The target is a probable molybdenum cofactor guanylyltransferase from an Omnitrophica bacterium.

Target sequence: MTSQPTGAIFCGGQSRRMGRPKAGIIFPDGAALIEKVYAAMKSVCQTVVLVGHGEGVPERLSGLKRVEDITPGLGPLGALESLLASGLDSHYLIAPCDLPCVTEHVFQYLVSRRYDNRPVVFNNAGTIEPLIGLYPDNLLPAIRQQIKDGRLSMQQLLVKTDTVCIDLPSAYRPLLTNTNTPFELSRVF

Starting minibinder: MSFKKLTKKQYKKYLKLQKESDEGNEAIKKIKEENPGMTEKELRRLHQGLADLYNAGMNAIYRS

Predicted structure:
Amino acid sequence: MTSQPTGAIFCGGQSRRMGRPKAGIIFPDGAALIEKVYAAMKSVCQTVVLVGHGEGVPERLSGLKRVEDITPGLGPLGALESLLASGLDSHYLIAPCDLPCVTEHVFQYLVSRRYDNRPVVFNNAGTIEPLIGLYPDNLLPAIRQQIKDGRLSMQQLLVKTDTVCIDLPSAYRPLLTNTNTPFELSRVF
Amino acid sequence: MSFKKLTKKQYKKYLKLQKESDEGNEAIKKIKEENPGMTEKELRRLHQGLADLYNAGMNAIYRS
């Protein structure tokens, strides 16, 4: 029996859309953006944590453990460092908080392809998606060295480690749609 | 199901990208030395800019 990974929703930074935090944007069905990601992630994660100091986390998720950034302003690589340094688990399923169309199917697919010591990420038609992936804790020394060197790219980490890149099935591509502007978000509603 | 190997043409582009990334980091070190009042926040913004360029460069390599 394989154990489920710890889920981690990256909600840090000054991510504001339509004048308010992205995580707290409410859909017509009453669910916040981050709640959709949380619900999808729970199908494969018994435990889900929040990473970073993101504002607008709904009350229903206020009881989740929050992993604080060790060093602010290092982007997603800094968030990944903080997560892995927390010692909460050996394997983490990470996702951003801004996936309004996501369902459990993409996370179930990803987890079914886990490796013990290799990160697993999607190749989405020529674009690597590092913020939706499985990350083992053995990456922590490499992450720390890369931060020390001032190299903050998640892709740089993945190129230099023994990463498994799996092709995203075309049927799943809509599930990874995110909203980056008020116009794009209004089209989801 | 595994990390896609780079073609010879892609690998040549990858080496060029690595060189540009190294040059960018050296330029940031020089800027910091020449501007001792630069805040950590400003410095991190420069490093994040280089990271964005690296990400775009790798995606372009994969598409080529």

All structures and binding effects here are computed rather than measured, and may be mistaken.

The first mutant carries Phe3→Lys, Arg44→Leu and His47→Leu, and predicted binding is sharply reduced. In the parent, Phe3 rests against target Val159, Thr163 and Cys165, while Arg44 and His47 hydrogen-bond to the target backbone at Pro72 and Gly150. Leucine side chains cannot make such bonds, but the mutant cannot be placed reliably, so the cause is uncertain.

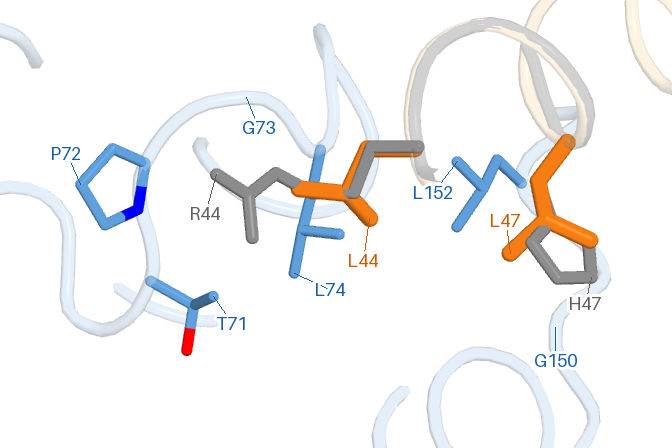
Arg44→Leu and His47→Leu overlaid on the parent's pose near target Pro72 and Gly150, with old side chains gray, new ones orange and target residues blue. These views use one predicted model apiece and draw its polar contacts as dashes; some don't hold up in repeat predictions, and the text doesn't count them.

Phe3→Met, Ser21→Thr and Ala51→Gly together give a large predicted loss. The parent's Ser21 hydrogen-bonds to target Arg151, and Ala51 lies against target Leu152 and Ser153. Glycine may remove that packing and loosen the binder's second helix, though there is no trustworthy pose to check.

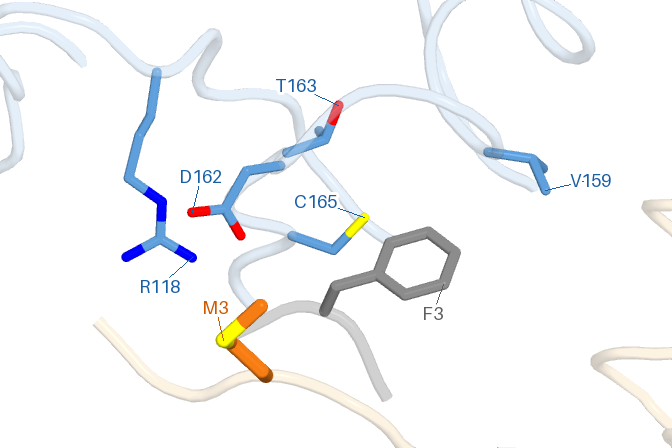
Phe3→Met overlaid on the parent's pose near target Val159, Thr163 and Cys165.

With Ser21→Met, Asp22→Ala and Arg63→Asn, predicted affinity falls steeply. The binding geometry is unresolved, but the mutations remove the hydroxyl and carboxylate that hold target Arg151, and shorten the side chain that reaches target Gly126 and Thr127.

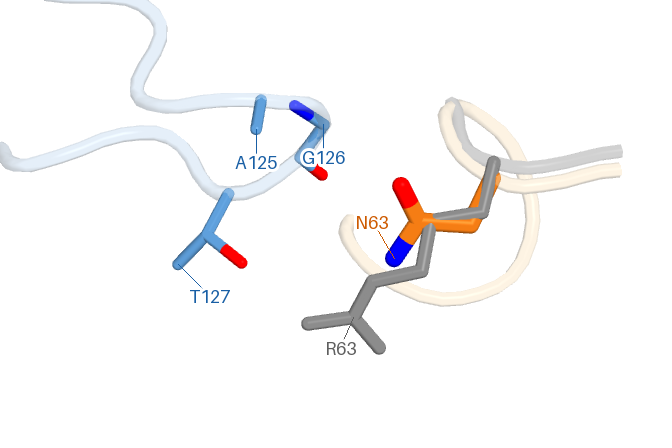
Arg63→Asn overlaid on the parent's pose near target Gly126 and Thr127.

His47→Arg with Asn55→Asp is favored by the calculation and becomes the parent. In the second helix, Arg47 still lies along target Gly150 and Leu152 but lacks histidine's backbone hydrogen bond, and Asp55 keeps the bond to target Ser153. Binder Asn25 gains a bond to the backbone of target Asp149, while Tyr54 loses contact with target Ser153. These exchanges do not clearly explain the gain.

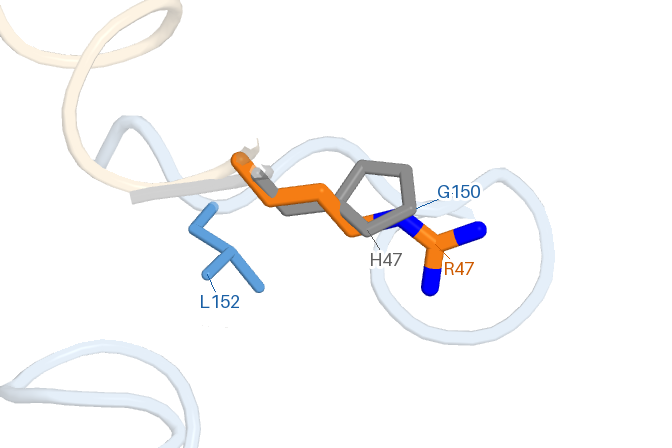
His47→Arg beside target Gly150 and Leu152.

Asn25→Asp plus Met58→Ile is computed to be strongly unfavorable. Asp25 forms a salt bridge with target Arg151 but gives up the bond to target Asp149, and Ile58 only grazes target Val159, which methionine covers. The new charge pair apparently cannot make up for these losses.

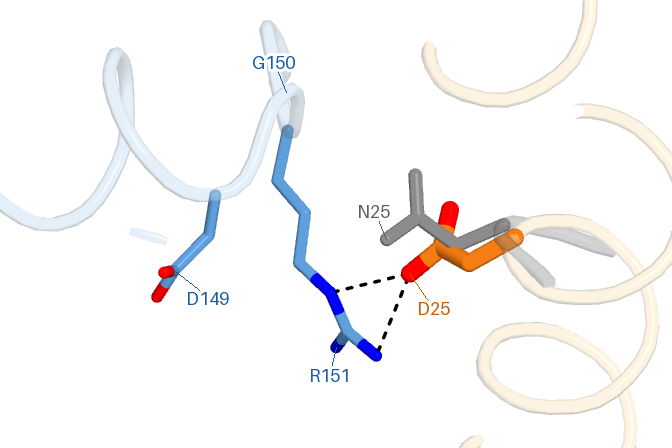
Asn25→Asp near target Asp149 and Arg151.

Ala51→Lys and Tyr54→Phe greatly reduce predicted binding. Both positions keep their target neighbors, but in the binder's first helix Ser21 and Asn25 let go of target Arg151. A long lysine in alanine's place may shift the binder enough to disturb this polar cluster.

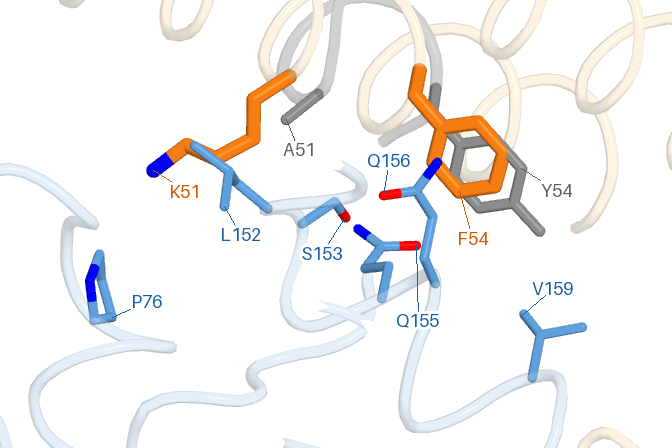
Ala51→Lys and Tyr54→Phe near target Leu152, Ser153 and Gln156.

For Tyr14→Leu with Asp22→Lys, the predicted loss is large, and no dependable pose emerges. The parent's Tyr14 leans on target Val159, which leucine may reach less well. Lys22 puts a positive charge where aspartate pairs with target Arg151, so repulsion is plausible.

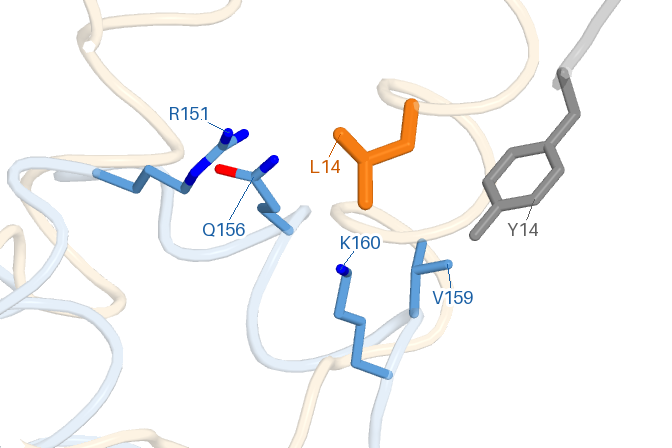
Tyr14→Leu overlaid on the parent's pose near target Val159 and Lys160.

Ser21→Met and Arg47→Ile are strongly disfavored by the calculation. Met21 cannot replace serine's hydrogen bond to target Arg151, and binder Asn25 also slips off that arginine. Ile47 reaches target Leu152 but no longer Gly150. This target loop seems poorly served by nonpolar replacements.

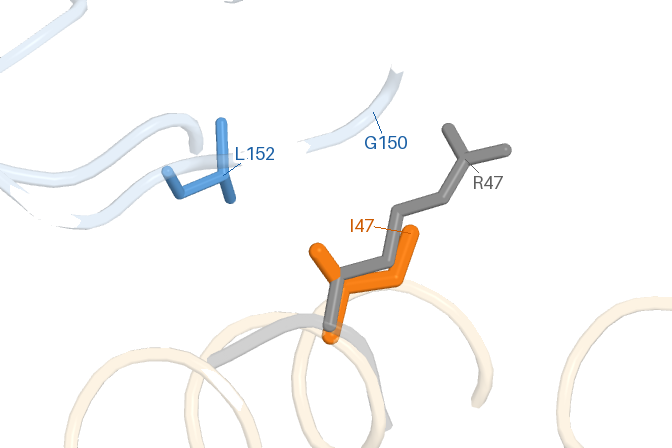
Arg47→Ile beside target Gly150 and Leu152.

With Tyr54→Leu and Arg63→Ala, predicted affinity falls far below the parent's. Leu54 scarcely reaches target Gln156, Ala63 loses the hydrogen bond to target Thr127, and binder Met58 comes away from target Val159. The smaller side chains probably leave the second helix less well seated, despite new contacts elsewhere.

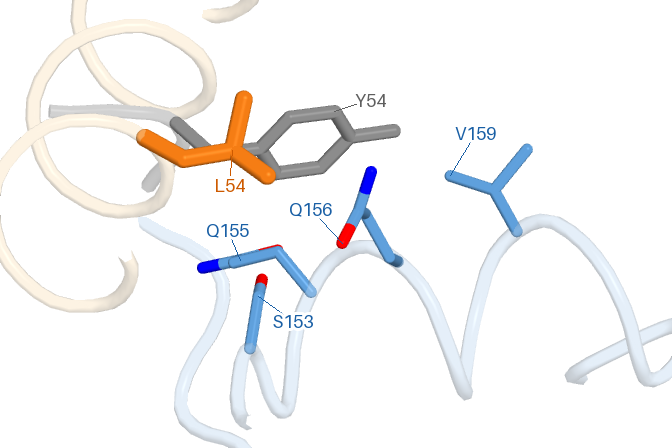
Tyr54→Leu near target Ser153 and Gln156.

Combining Asp22→Thr, Arg44→Pro and Gln48→Asn brings a large predicted loss. The mutant has no reliable placement, but threonine cannot keep the salt bridge to target Arg151, and proline may distort the second helix where it meets target Pro72 to Leu74.

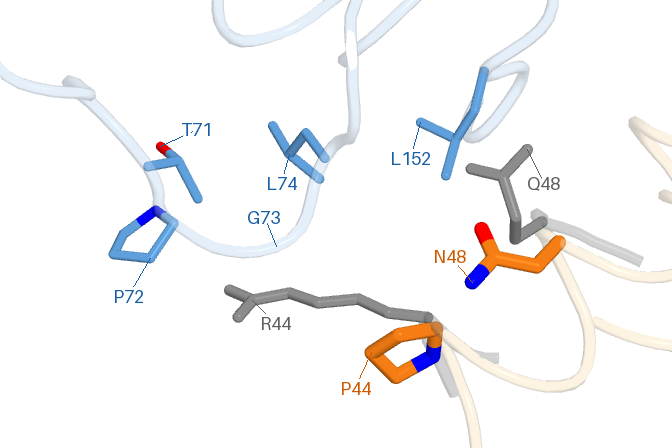
Arg44→Pro and Gln48→Asn overlaid on the parent's pose near target Pro72, Leu74 and Leu152.

Phe3→Tyr and Asn59→Tyr leave predicted binding essentially unchanged, and the parent stays. Tyr3 covers much the same hydrophobic patch as phenylalanine, around target Ile128, Leu158 and Val159. Tyr59 loses the bond to the backbone of target Ile128, while binder Tyr62 gains one to target Gln155, so the changes may cancel.

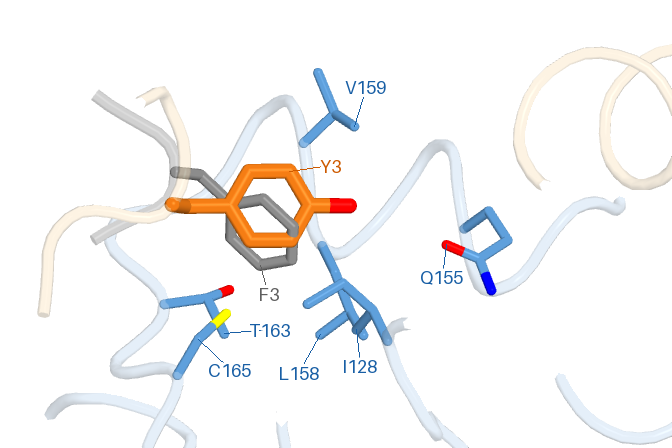
Phe3→Tyr near target Ile128, Leu158 and Val159.

Under Asn25→Tyr and Lys29→Arg, predicted binding is reduced. Tyr25 still touches target Arg151 but loses the backbone bond to target Asp149, and Arg29 finds no lasting partner. Binder Ser21 also loses its bond to that arginine, suggesting that the ring crowds the site.

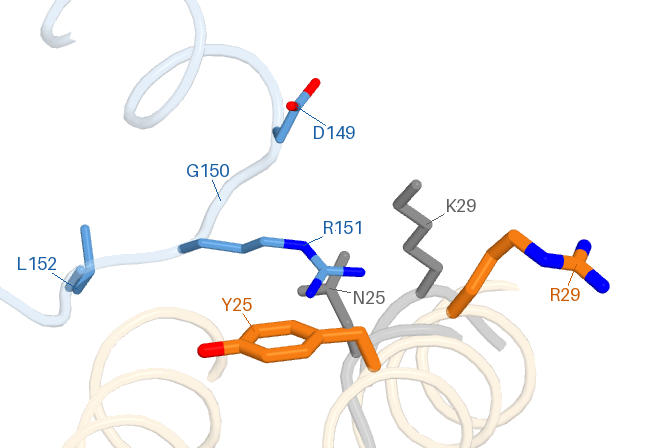
Asn25→Tyr and Lys29→Arg near target Asp149 and Arg151.

Arg44→Asn with Gln48→Met improves predicted binding, and both are carried forward. Asn44 largely withdraws from target Pro72 to Leu74, giving up arginine's hydrogen bond. Met48 settles against target Gly75 and Leu152, whereas glutamine only brushed the leucine. Better hydrophobic packing is a likely reason, although neither mutation is tested alone.

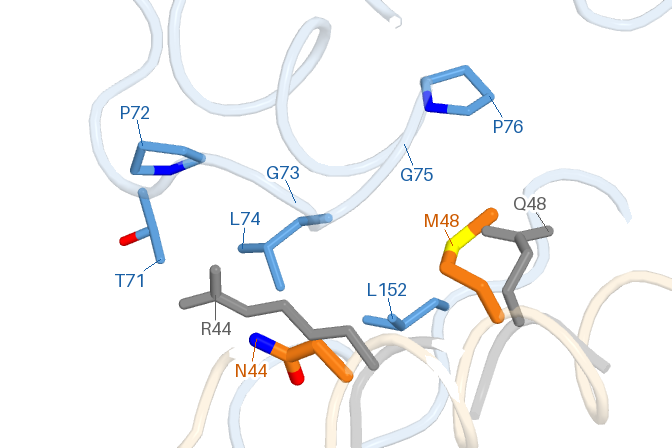
Arg44→Asn and Gln48→Met near target Pro72, Gly75 and Leu152.

Phe3→Tyr paired with Arg47→Glu is computed to be unfavorable. Tyr3 adds packing and hydrogen bonds, the latter to target Gln155 and Thr163, and Glu47 keeps arginine's neighbors, so the contacts do not explain the loss. Since Tyr3 was tolerated in an earlier mutant, the charge reversal is the likelier cause.

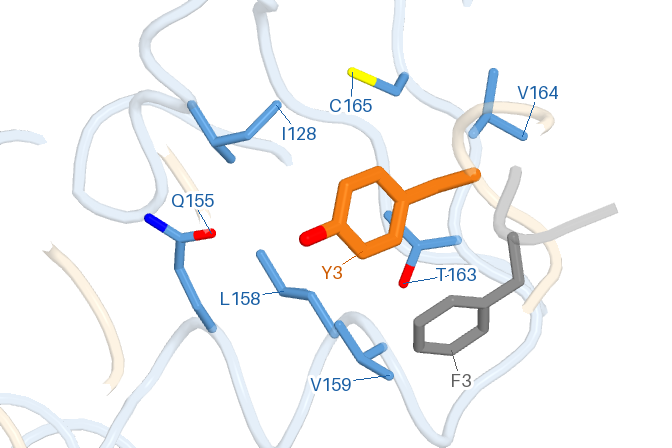
Phe3→Tyr near target Gln155, Val159 and Thr163, with the parent overlaid on the mutant's pose.

Asp22→Glu and Ala51→Tyr make predicted affinity fall sharply. Glu22 keeps the charge but loses the salt bridge to target Arg151, and binder Ser21 loses its bond there too. Tyr51 still meets target Leu152 and Ser153. Either its bulk or glutamate's extra length could spoil the fit around the arginine.

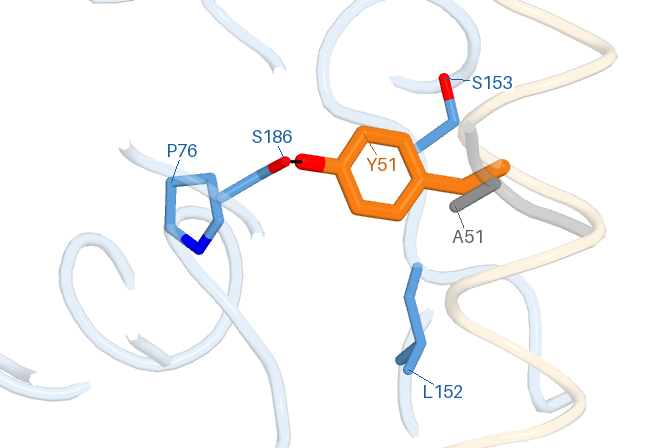
Ala51→Tyr beside target Leu152 and Ser153.

Phe3→Pro, Gln18→Glu and Ser21→Asp yield a predicted gain and are kept. Glu18 turns a marginal contact with target Lys160 into a salt bridge. Asp21 pairs with target Arg151 while retaining serine's hydrogen bond to target Gln156, and Pro3 stays on target Val159. Charge complementarity along the first helix probably helps, though the individual effects cannot be separated.

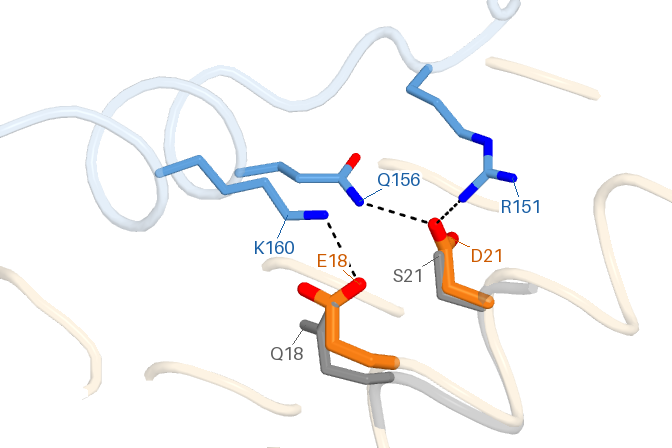
Gln18→Glu and Ser21→Asp near target Arg151, Gln156 and Lys160.

This last mutant is the best design, with predicted binding greatly improved over the start. It carries Phe3→Pro, Gln18→Glu, Ser21→Asp, Arg44→Asn, His47→Arg, Gln48→Met and Asn55→Asp. Its interface is modelled with confidence, although binder Lys5 sits near the like charge of target Arg118.

Final sequence: MSPKKLTKKQYKKYLKLEKEDDEGNEAIKKIKEENPGMTEKELNRLRMGLADLYDAGMNAIYRS

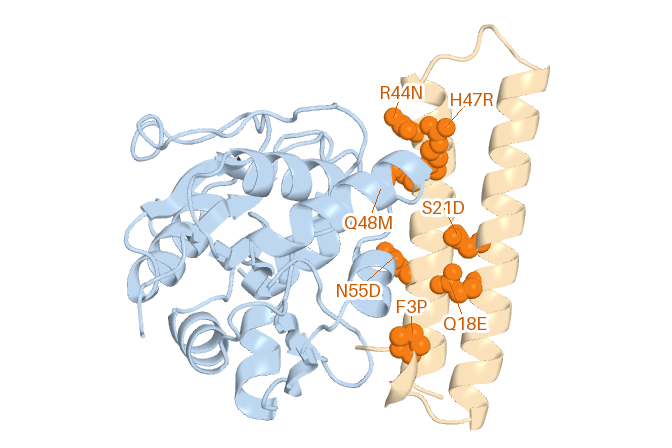
The final complex, with the target pale blue, the binder pale orange and side chains that differ from the start as orange spheres.

The predictions favor an acidic face on the binder's first helix: Glu18 for target Lys160, and Asp21 and Asp22 for target Arg151, with a neutral Asn25 alongside. On the second helix they favor Arg47, a hydrophobic Met48 and a small Ala51 around target Leu152. Polar side chains at binder positions 55, 59 and 63 supply hydrogen bonds to target Ser153, Gln155 and Thr127. The binder's Tyr14 and Met58 cover target Val159, while its Tyr54 and Tyr62 rest on target Gln156 and Ile128. Binder positions 3 and 44 allow some change.

The changes to avoid are inferred from combined mutations. On the binder, predicted losses accompany every replacement tried for Asp22, Asn25, Ala51, Tyr54 and Arg63, as well as methionine or threonine at position 21 and aliphatic or acidic residues at position 47. The most recurrent warning sign is a weakened modelled hold on target Arg151.